# Substitutions in a minibinder against a bacterial PH domain-containing protein

Target, a bacterial PH domain-containing protein: MGKKDFDEFIKKQRAKADEEREINWSMKRDEWLTCLDQLYKKILSMMKKYTESGDVSVEYREKAINEEWIGEYKAKIMILKFKGNEVSFDPIGTILIGAKGRVDLKGSAGTVKFVLVNKQSVGLREKAAIHVSGGSKTEPKEQEPEKIEWDWKIATPPPRIKYIELNEESFFDALMEVING

Starting binder: QSIEELVEYFYEEVLVDEFLEEASSYTKKEFKKLLKEFIEETLEENGLDFDEEEIAKKVIKKLEKFFFLNQ

Predicted starting complex, target first:
């Protein structure tokens, strides 16, 4: 096989890989935005009593997010307003250590992170096997990423970050944390 | 000693779980800020005069795959 033929093969493989990489990032962006909308629906479901009574109003603001490889895209900031208080759900992005998406719940007293992770994940320690440093601990012949079920969870503050299930109790605990501390 | 040796040193220090555990869900920008503070403090404690921004950028480049592990 000639060197010239190999050079052409390599160039074709590079061009194909570049095309596939671009398509994958666009798909991952769309998946992230879908998960973001699902999060907001879940939150509004938990807030239904208060939004229907008029005690809480909902507003949206667009933000531009610029992420490496993905490029620029728009996402919605959701804002909850109630007497004397305002909180926002600020979508941060997808290129993160150990998570596939992040939204920051922000209030006057602080911030709580909502993270999009594998449904079975309980914290970064479970992901130690995906770090280079630990070597192999358990290699369950596990599956492709697109078969992983994603779930929104609440990350506790460091040290020893844990992922808490997102439900009515944890959501309102987080809400009160960012309002009152 | 050399900037390359420092980059390797800090790269290895970051791979210890405690650093990455604190940086869970961080963006590159947030991680770079945390890493720069760590580098600056370490250099100061050892009397070394290097550009912590340059070291941080190079360490982050070596760590880039960790920002994609669950994509």

None of these binders has been made or tested, so all structures and binding effects are predictions.

## Leu20Phe and Lys65Glu

Problem: The binder's Leu20, in helix 2, grazes the target's Ile97 and Leu124, while its Lys65 has no steady partner. What do Leu20Phe and Lys65Glu do?

Solution: The candidate ranks far worse than the starting design, which remains the baseline. No reliable binding arrangement emerges, and neither the larger side chain nor the charge reversal can be singled out.

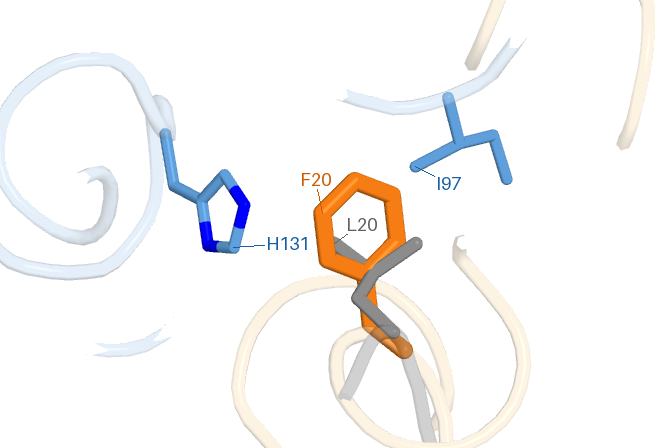
Leu20Phe overlaid on the baseline pose near Ile97 and His131, with the old side chain gray, the new one orange and target residues blue. Each close-up shows one of several predicted models, with close polar atoms joined by dashes; the text goes by what most predictions agree on, which may be fewer bonds.

## Leu20Glu and Phe66Ile

Problem: The binder's Phe66, in helix 4, rests against the target's His131. How does Phe66Ile fare alongside Leu20Glu, at the position grazing Ile97 and Leu124?

Solution: Predicted affinity is about unchanged, and the baseline stays. The binder shifts: Glu20 packs against the target's Ile97 and Leu124, but Ile66 loses His131. Gains and losses may cancel.

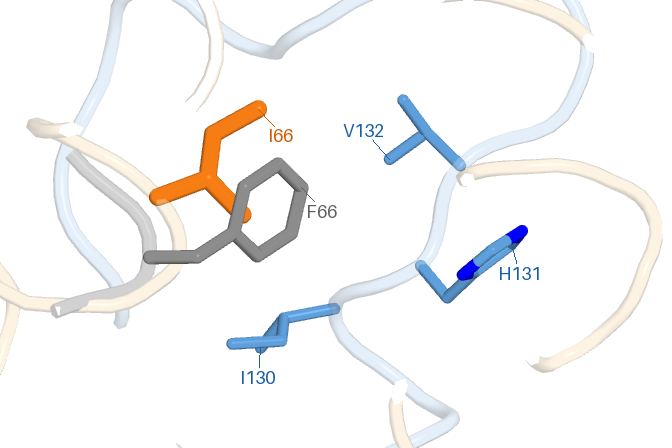
Phe66Ile beside the target's Ile130, His131 and Val132.

## Phe66Leu and Phe67Leu

Problem: Next to Phe66 and its His131 contact, the binder's Phe67 covers the target's hydrophobic loop of Ile95, Leu96 and Ile97. What follows from Phe66Leu with Phe67Leu?

Solution: This candidate ranks better and becomes the baseline. Leu66 has no steady contact and Leu67 keeps only Ile97, but the binder repositions. Its Phe68 leaves the target's Trp25 and Trp69 to span the loop, while its Leu69 reaches Trp25. Smaller side chains may let helix 4 settle more comfortably.

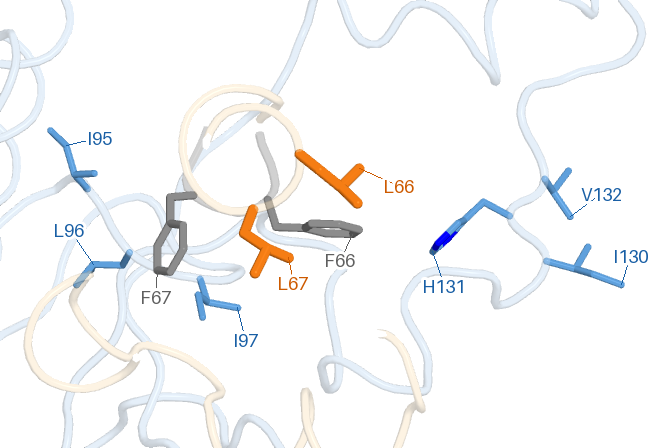
Phe67Leu and Phe66Leu with the target's Ile95 to Ile97 and Ile130 to Val132.

## Leu15Ile, Glu22Leu, Ser25Phe and Glu54Tyr

Problem: The binder's loop residue Ser25 forms backbone hydrogen bonds with the target's Ile97 and Arg102. Glu22 brushes the target's Pro158; Leu15 and Glu54 lack steady contacts. Where do these four substitutions lead?

Solution: Computed binding drops sharply, so the baseline holds. The placement becomes uncertain. Phenylalanine may not fit where the backbones meet, though the other substitutions could contribute.

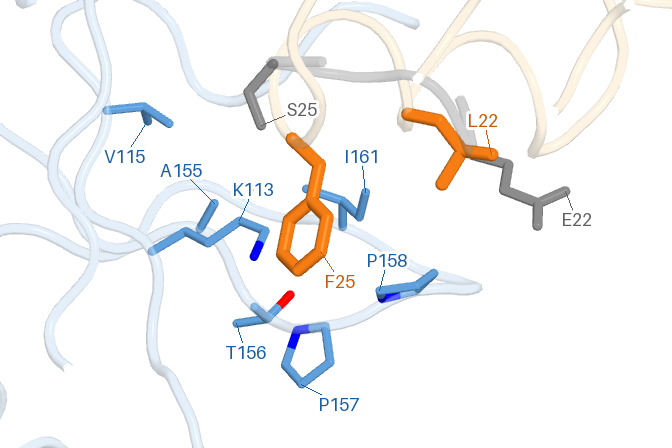
Ser25Phe and Glu22Leu near the target's Lys113, Val115, Ala155, Pro158 and Ile161.

## Asp17Asn, Leu20Ala, Ala23Arg and Leu69Phe

Problem: On the binder, Asp17 forms a salt bridge with the target's Arg125, Leu20 now has no steady partner, Ala23 skims Ile97, and Leu69 lies against Trp25 and Trp69. How does replacing all four compare?

Solution: Predicted affinity is lower, and the candidate is dropped. Phe69 adds the target's Ile23, but Ala20 and Arg23 only skim Ile97. The salt bridge disappears, as does the binder's Gln71 hydrogen bond to Leu96. These losses may outweigh the extra packing.

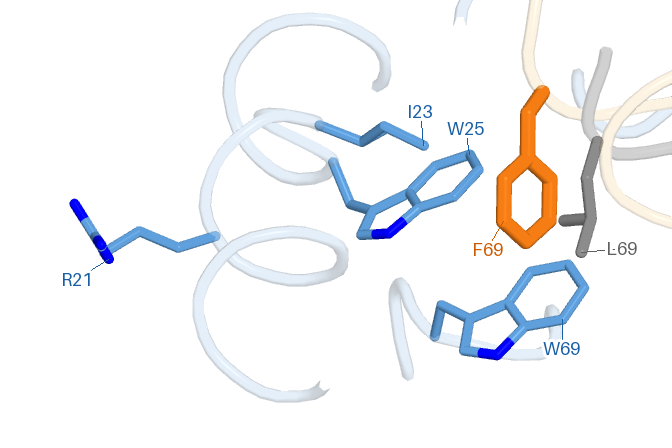
Leu69Phe among the target's Arg21, Ile23, Trp25 and Trp69.

## Thr27Asp and Gln71Glu

Problem: The binder's Thr27 touches the target's Leu96, and its terminal Gln71 hydrogen-bonds to Leu96's backbone and to Lys100. What happens when both become acidic?

Solution: The candidate ranks far lower and is set aside, with no dependable pose. Charge probably suits Leu96 poorly, and glutamate lacks the amide that can donate a hydrogen bond to a backbone carbonyl.

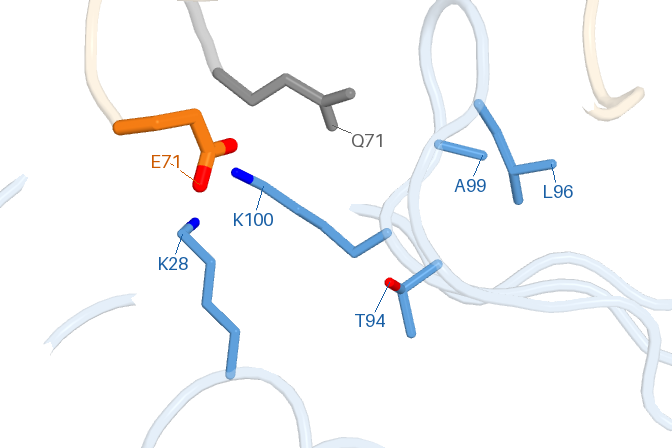
Gln71Glu overlaid on the baseline pose near the target's Leu96, Ala99 and Lys100.

## Leu67Glu and Phe68Ile

Problem: The binder's Leu67 contacts the target's Ile97, and its Phe68 spans Ile95 to Ile97. What is the effect of Leu67Glu with Phe68Ile?

Solution: The modelled interface deteriorates severely, leaving the baseline in place. The binder finds no convincing position, plausibly because a charge and a smaller side chain cover this hydrophobic loop poorly.

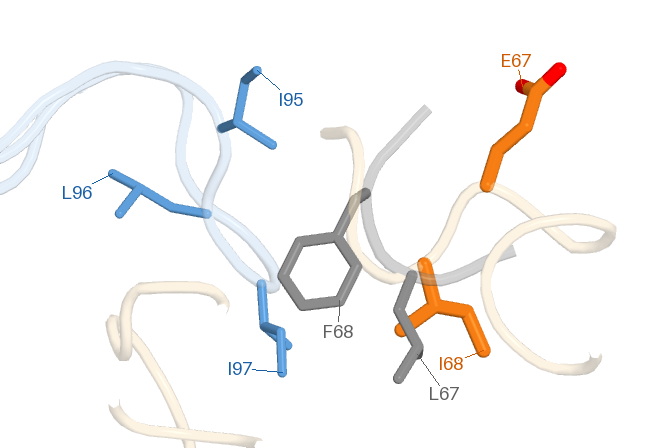
Phe68Ile and Leu67Glu overlaid on the baseline pose at the target's Ile95, Leu96 and Ile97.

## Asp17Ser, Ala23Ser, Ser24Leu and Gln71Asn

Problem: The binder's Asp17 pairs with the target's Arg125, Ala23 skims Ile97, and Gln71 bonds to Leu96 and Lys100. Its Ser24 lightly touches Ile97, Lys113, Ile161 and Tyr163. How do these four substitutions rank?

Solution: Computed binding goes up, and all four carry forward. Ser17 gives up the salt bridge and Ser23 makes only light contact, but Leu24 packs against the target's Ile161 and Tyr163, and Asn71 bonds to Ala99's backbone. The binder's Glu22 gains Pro159 and Arg160, and its Ser25 gains Tyr163. Leucine's hydrophobic packing is a plausible contributor, though it is not isolated.

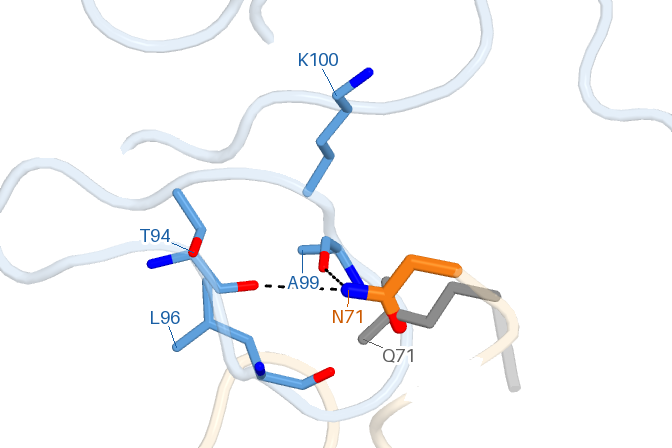
Gln71Asn beside the target's Thr94, Leu96, Ala99 and Lys100.

## Glu18Asp, Glu22Tyr, Ser25Asn and Asn71Gln

Problem: The binder's Glu18 forms a salt bridge with the target's Arg160, and Glu22 meets Pro159 and Arg160. Ser25 bonds to the target's Ile97, Arg102 and Tyr163, and Asn71 to Ala99. What comes of changing all four?

Solution: Predicted affinity is much lower, so none is kept. No pose is trustworthy. Shortening Glu18 could strain its salt bridge, and enlarging Ser25 could crowd the loop.

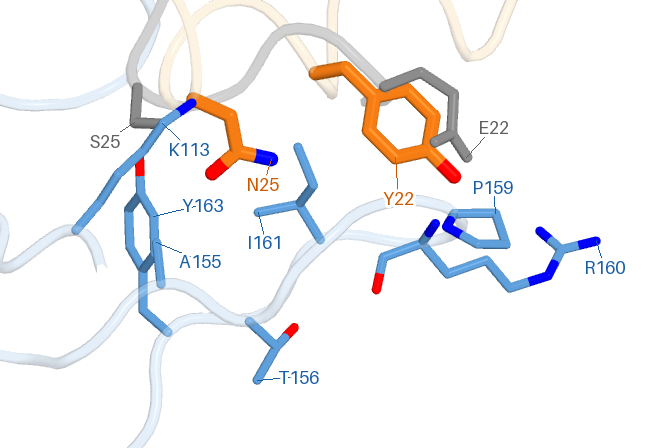
Ser25Asn and Glu22Tyr overlaid on the baseline pose near the target's Lys113, Pro159, Arg160 and Tyr163.

## Leu20Met and Phe68Asp

Problem: The binder's Leu20 grazes the target's Ile97, while its Phe68 covers Ile95 to Ile97. How do Leu20Met and Phe68Asp perform?

Solution: The pair ranks far worse than the baseline and is discarded. The binder's position is unresolved. Aspartate is the likelier cause, since it puts a short, charged group against hydrophobic side chains.

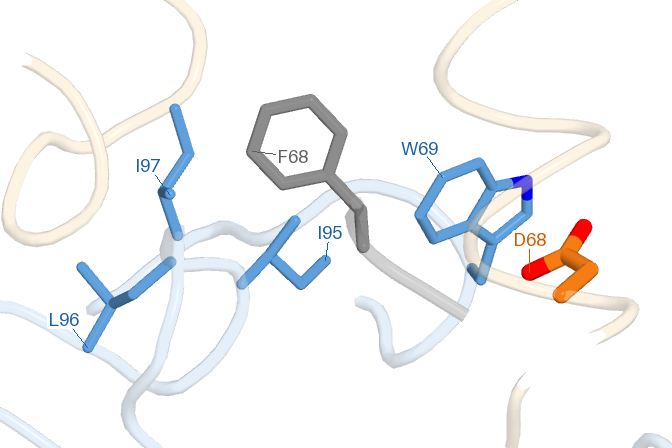
Phe68Asp overlaid on the baseline pose by the target's Trp69 and Ile95 to Ile97.

## Glu22Phe, Leu24Lys, Ser25Tyr and Phe68Tyr

Problem: The binder's Glu22 meets the target's Pro159 and Arg160, and Leu24 rests on Ile161 and Tyr163. Ser25 bonds to Ile97, Arg102 and Tyr163, and Phe68 covers the hydrophobic loop. What do three aromatic substitutions and a lysine bring?

Solution: Computed binding falls steeply, and the baseline stands. No credible complex forms. Bulk at 25, charge at 24 or a hydroxyl at 68 could each interfere.

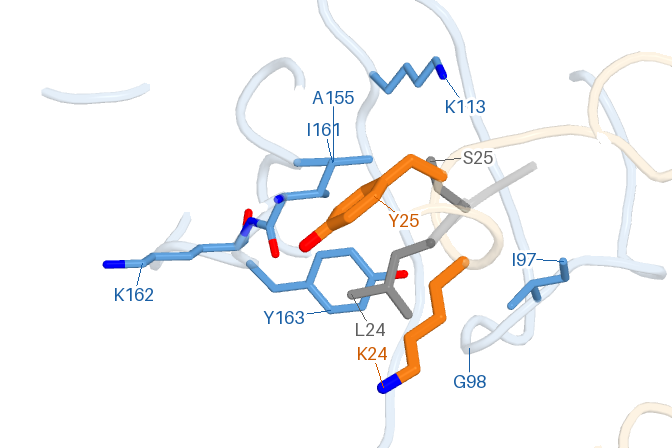
Ser25Tyr and Leu24Lys overlaid on the baseline pose near the target's Ile97, Lys113, Ile161 and Tyr163.

## Ser25Gly and Glu30Pro

Problem: The binder's Ser25 makes its hydrogen bonds through its backbone, and Glu30, in helix 3, forms a salt bridge with the target's Arg102. What results from Ser25Gly with Glu30Pro?

Solution: The candidate ranks far lower and is not adopted. Gly25 keeps the target's Ile97 and Arg102 but loses Tyr163, the salt bridge vanishes, and the binder's Glu22 releases Pro159 and Arg160. Glycine may loosen the loop, while proline may distort the helix.

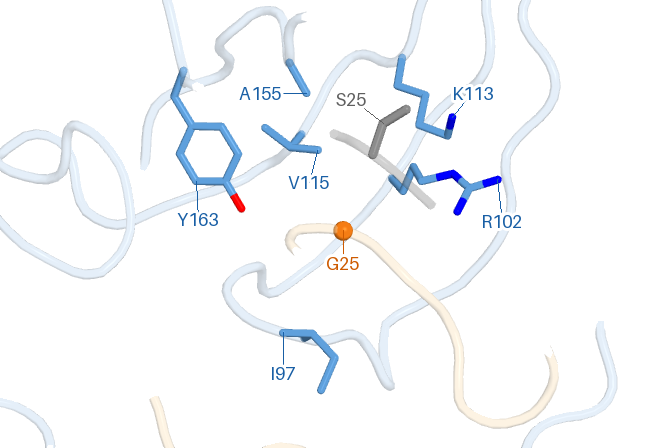
Ser25Gly amid the target's Ile97, Arg102, Lys113 and Tyr163.

## Leu20Ile and Phe31Trp

Problem: The binder's Leu20 brushes the target's Ile97, and its Phe31 presses against the same residue. What difference do Leu20Ile and Phe31Trp make?

Solution: This candidate ranks worse, so the baseline continues. Both new side chains keep the old contacts, which leaves the decline unexplained.

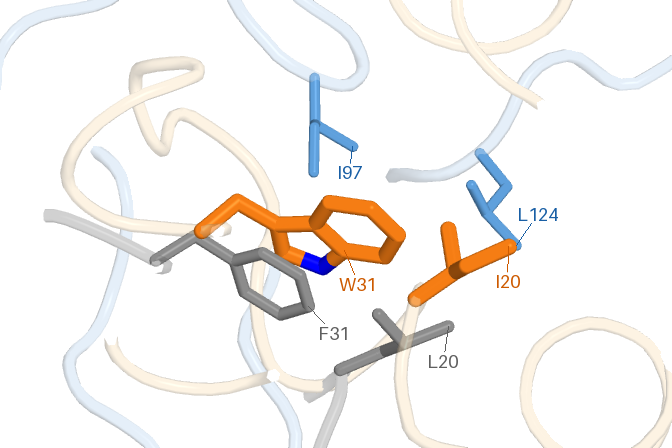
Leu20Ile and Phe31Trp beside the target's Ile97 and Leu124.

## Tyr11Glu and Leu69Ile

Problem: The binder's Tyr11, in helix 1, has no steady partner, and its Leu69 sits against the target's Trp25 and Trp69. How do Tyr11Glu and Leu69Ile compare with the baseline?

Solution: The modelled interface improves, making this the new baseline. Ile69 keeps both tryptophans, and Glu11 brushes the target's His131. Backbone hydrogen bonds appear from the binder's Leu15 and Ser17 to Arg125, and from its Glu21 to Ile161. Better seating of this region may explain the gain, whichever substitution causes it.

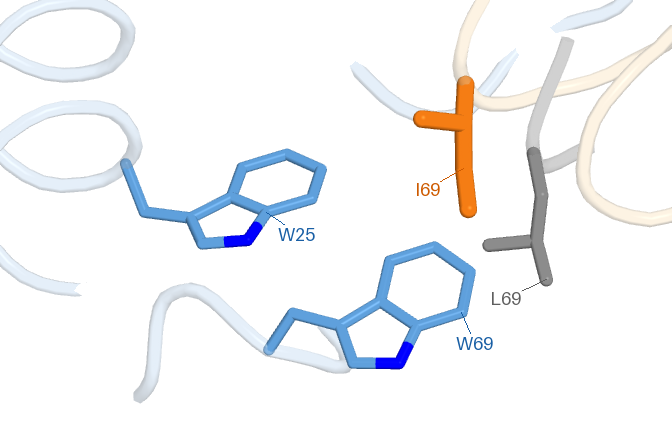
Leu69Ile against the target's Trp25 and Trp69.

## Glu21Val and Asn70Tyr

Problem: The binder's Glu21 now forms a salt bridge with the target's Arg125 and a backbone bond with Ile161. Its Asn70 backbone bonds to Lys127. What do Glu21Val and Asn70Tyr change?

Solution: Computed binding goes down, and neither is retained. Val21 merely grazes the target's Ile161, and Tyr70 its Glu19 and Ile23. The binder's Leu15 also loses Arg125, Ala128 and His131. Valine cannot pair with arginine, which may help unseat this region.

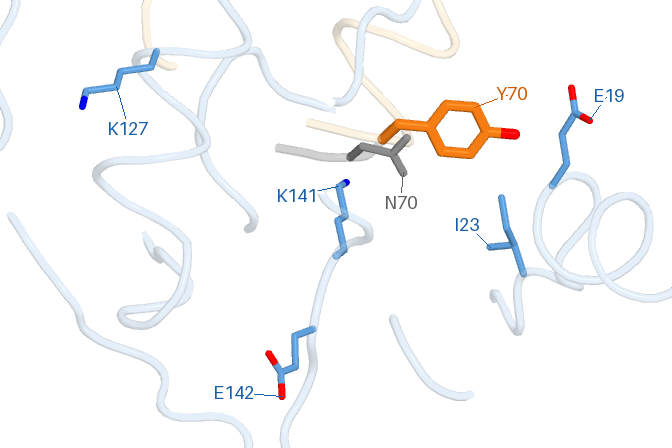
Asn70Tyr near the target's Glu19, Ile23 and Lys127.

## Leu20Val and Leu67Asn

Problem: The binder's Leu20 now packs against the target's Leu124, and its Leu67 against Ile97 and Leu124. Where do Leu20Val and Leu67Asn leave the design?

Solution: Predicted affinity is far lower, and the baseline is unchanged. Val20 keeps Leu124, but Asn67 has no steady contact. The binder shifts, its Asn70 gaining a backbone bond to the target's Leu96 while its Leu15 loses Arg125, Ala128 and Val132. A polar amide probably substitutes poorly for leucine here.

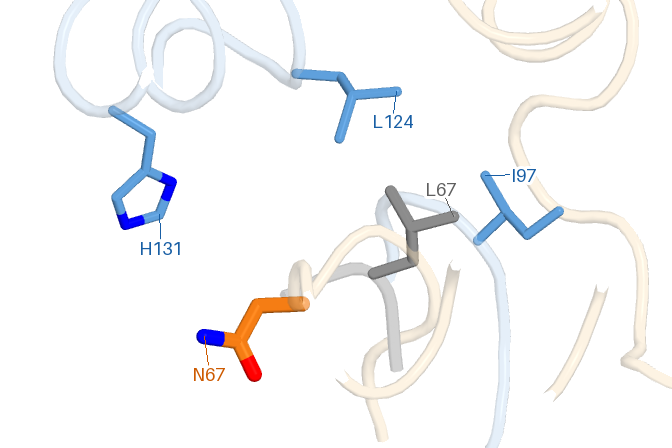
Leu67Asn near the target's Ile97, Leu124 and His131.

## The resulting design

The best design is the Tyr11Glu and Leu69Ile candidate, which also carries Asp17Ser, Ala23Ser, Ser24Leu, Phe66Leu, Phe67Leu and Gln71Asn. It ranks far better than the start, with a confidently predicted interface.

Final binder: QSIEELVEYFEEEVLVSEFLEESLSYTKKEFKKLLKEFIEETLEENGLDFDEEEIAKKVIKKLEKLLFINN

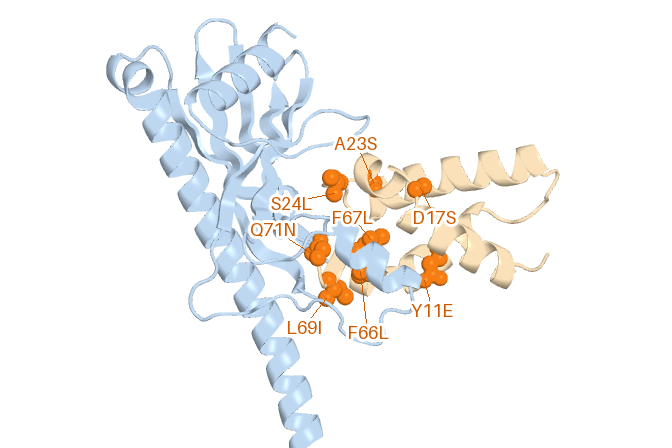
The final complex, with the target pale blue, the binder pale orange and side chains differing from the start as orange spheres.

## What this target wants

The predictions favor hydrophobic cover for the target's Ile95 to Ile97 loop, supplied by the binder's Phe31, Leu67 and Phe68. Aliphatic side chains suit the surrounding patches: the binder's Ile69 on Trp25 and Trp69, Leu24 on Ile161 and Tyr163, Leu20 on Leu124, and Leu15, Val16 and Leu66 along the target's Lys127 to Val132 stretch.

They also favor serine at binder position 25, whose backbone joins Tyr26's in bonding to the target's Ile97, and an amide at 71. The binder's Glu18, Glu21 and Glu30 complement the target's Arg160, Arg125 and Arg102, and its Lys28 pairs with Glu68.

Because substitutions always come in groups, individual effects remain inferences. Still, the predictions favor avoiding polar or charged residues at binder positions 67 and 68, bulk or glycine at 25, acids at 27 and 71, and loss of the glutamates at 21 and 30.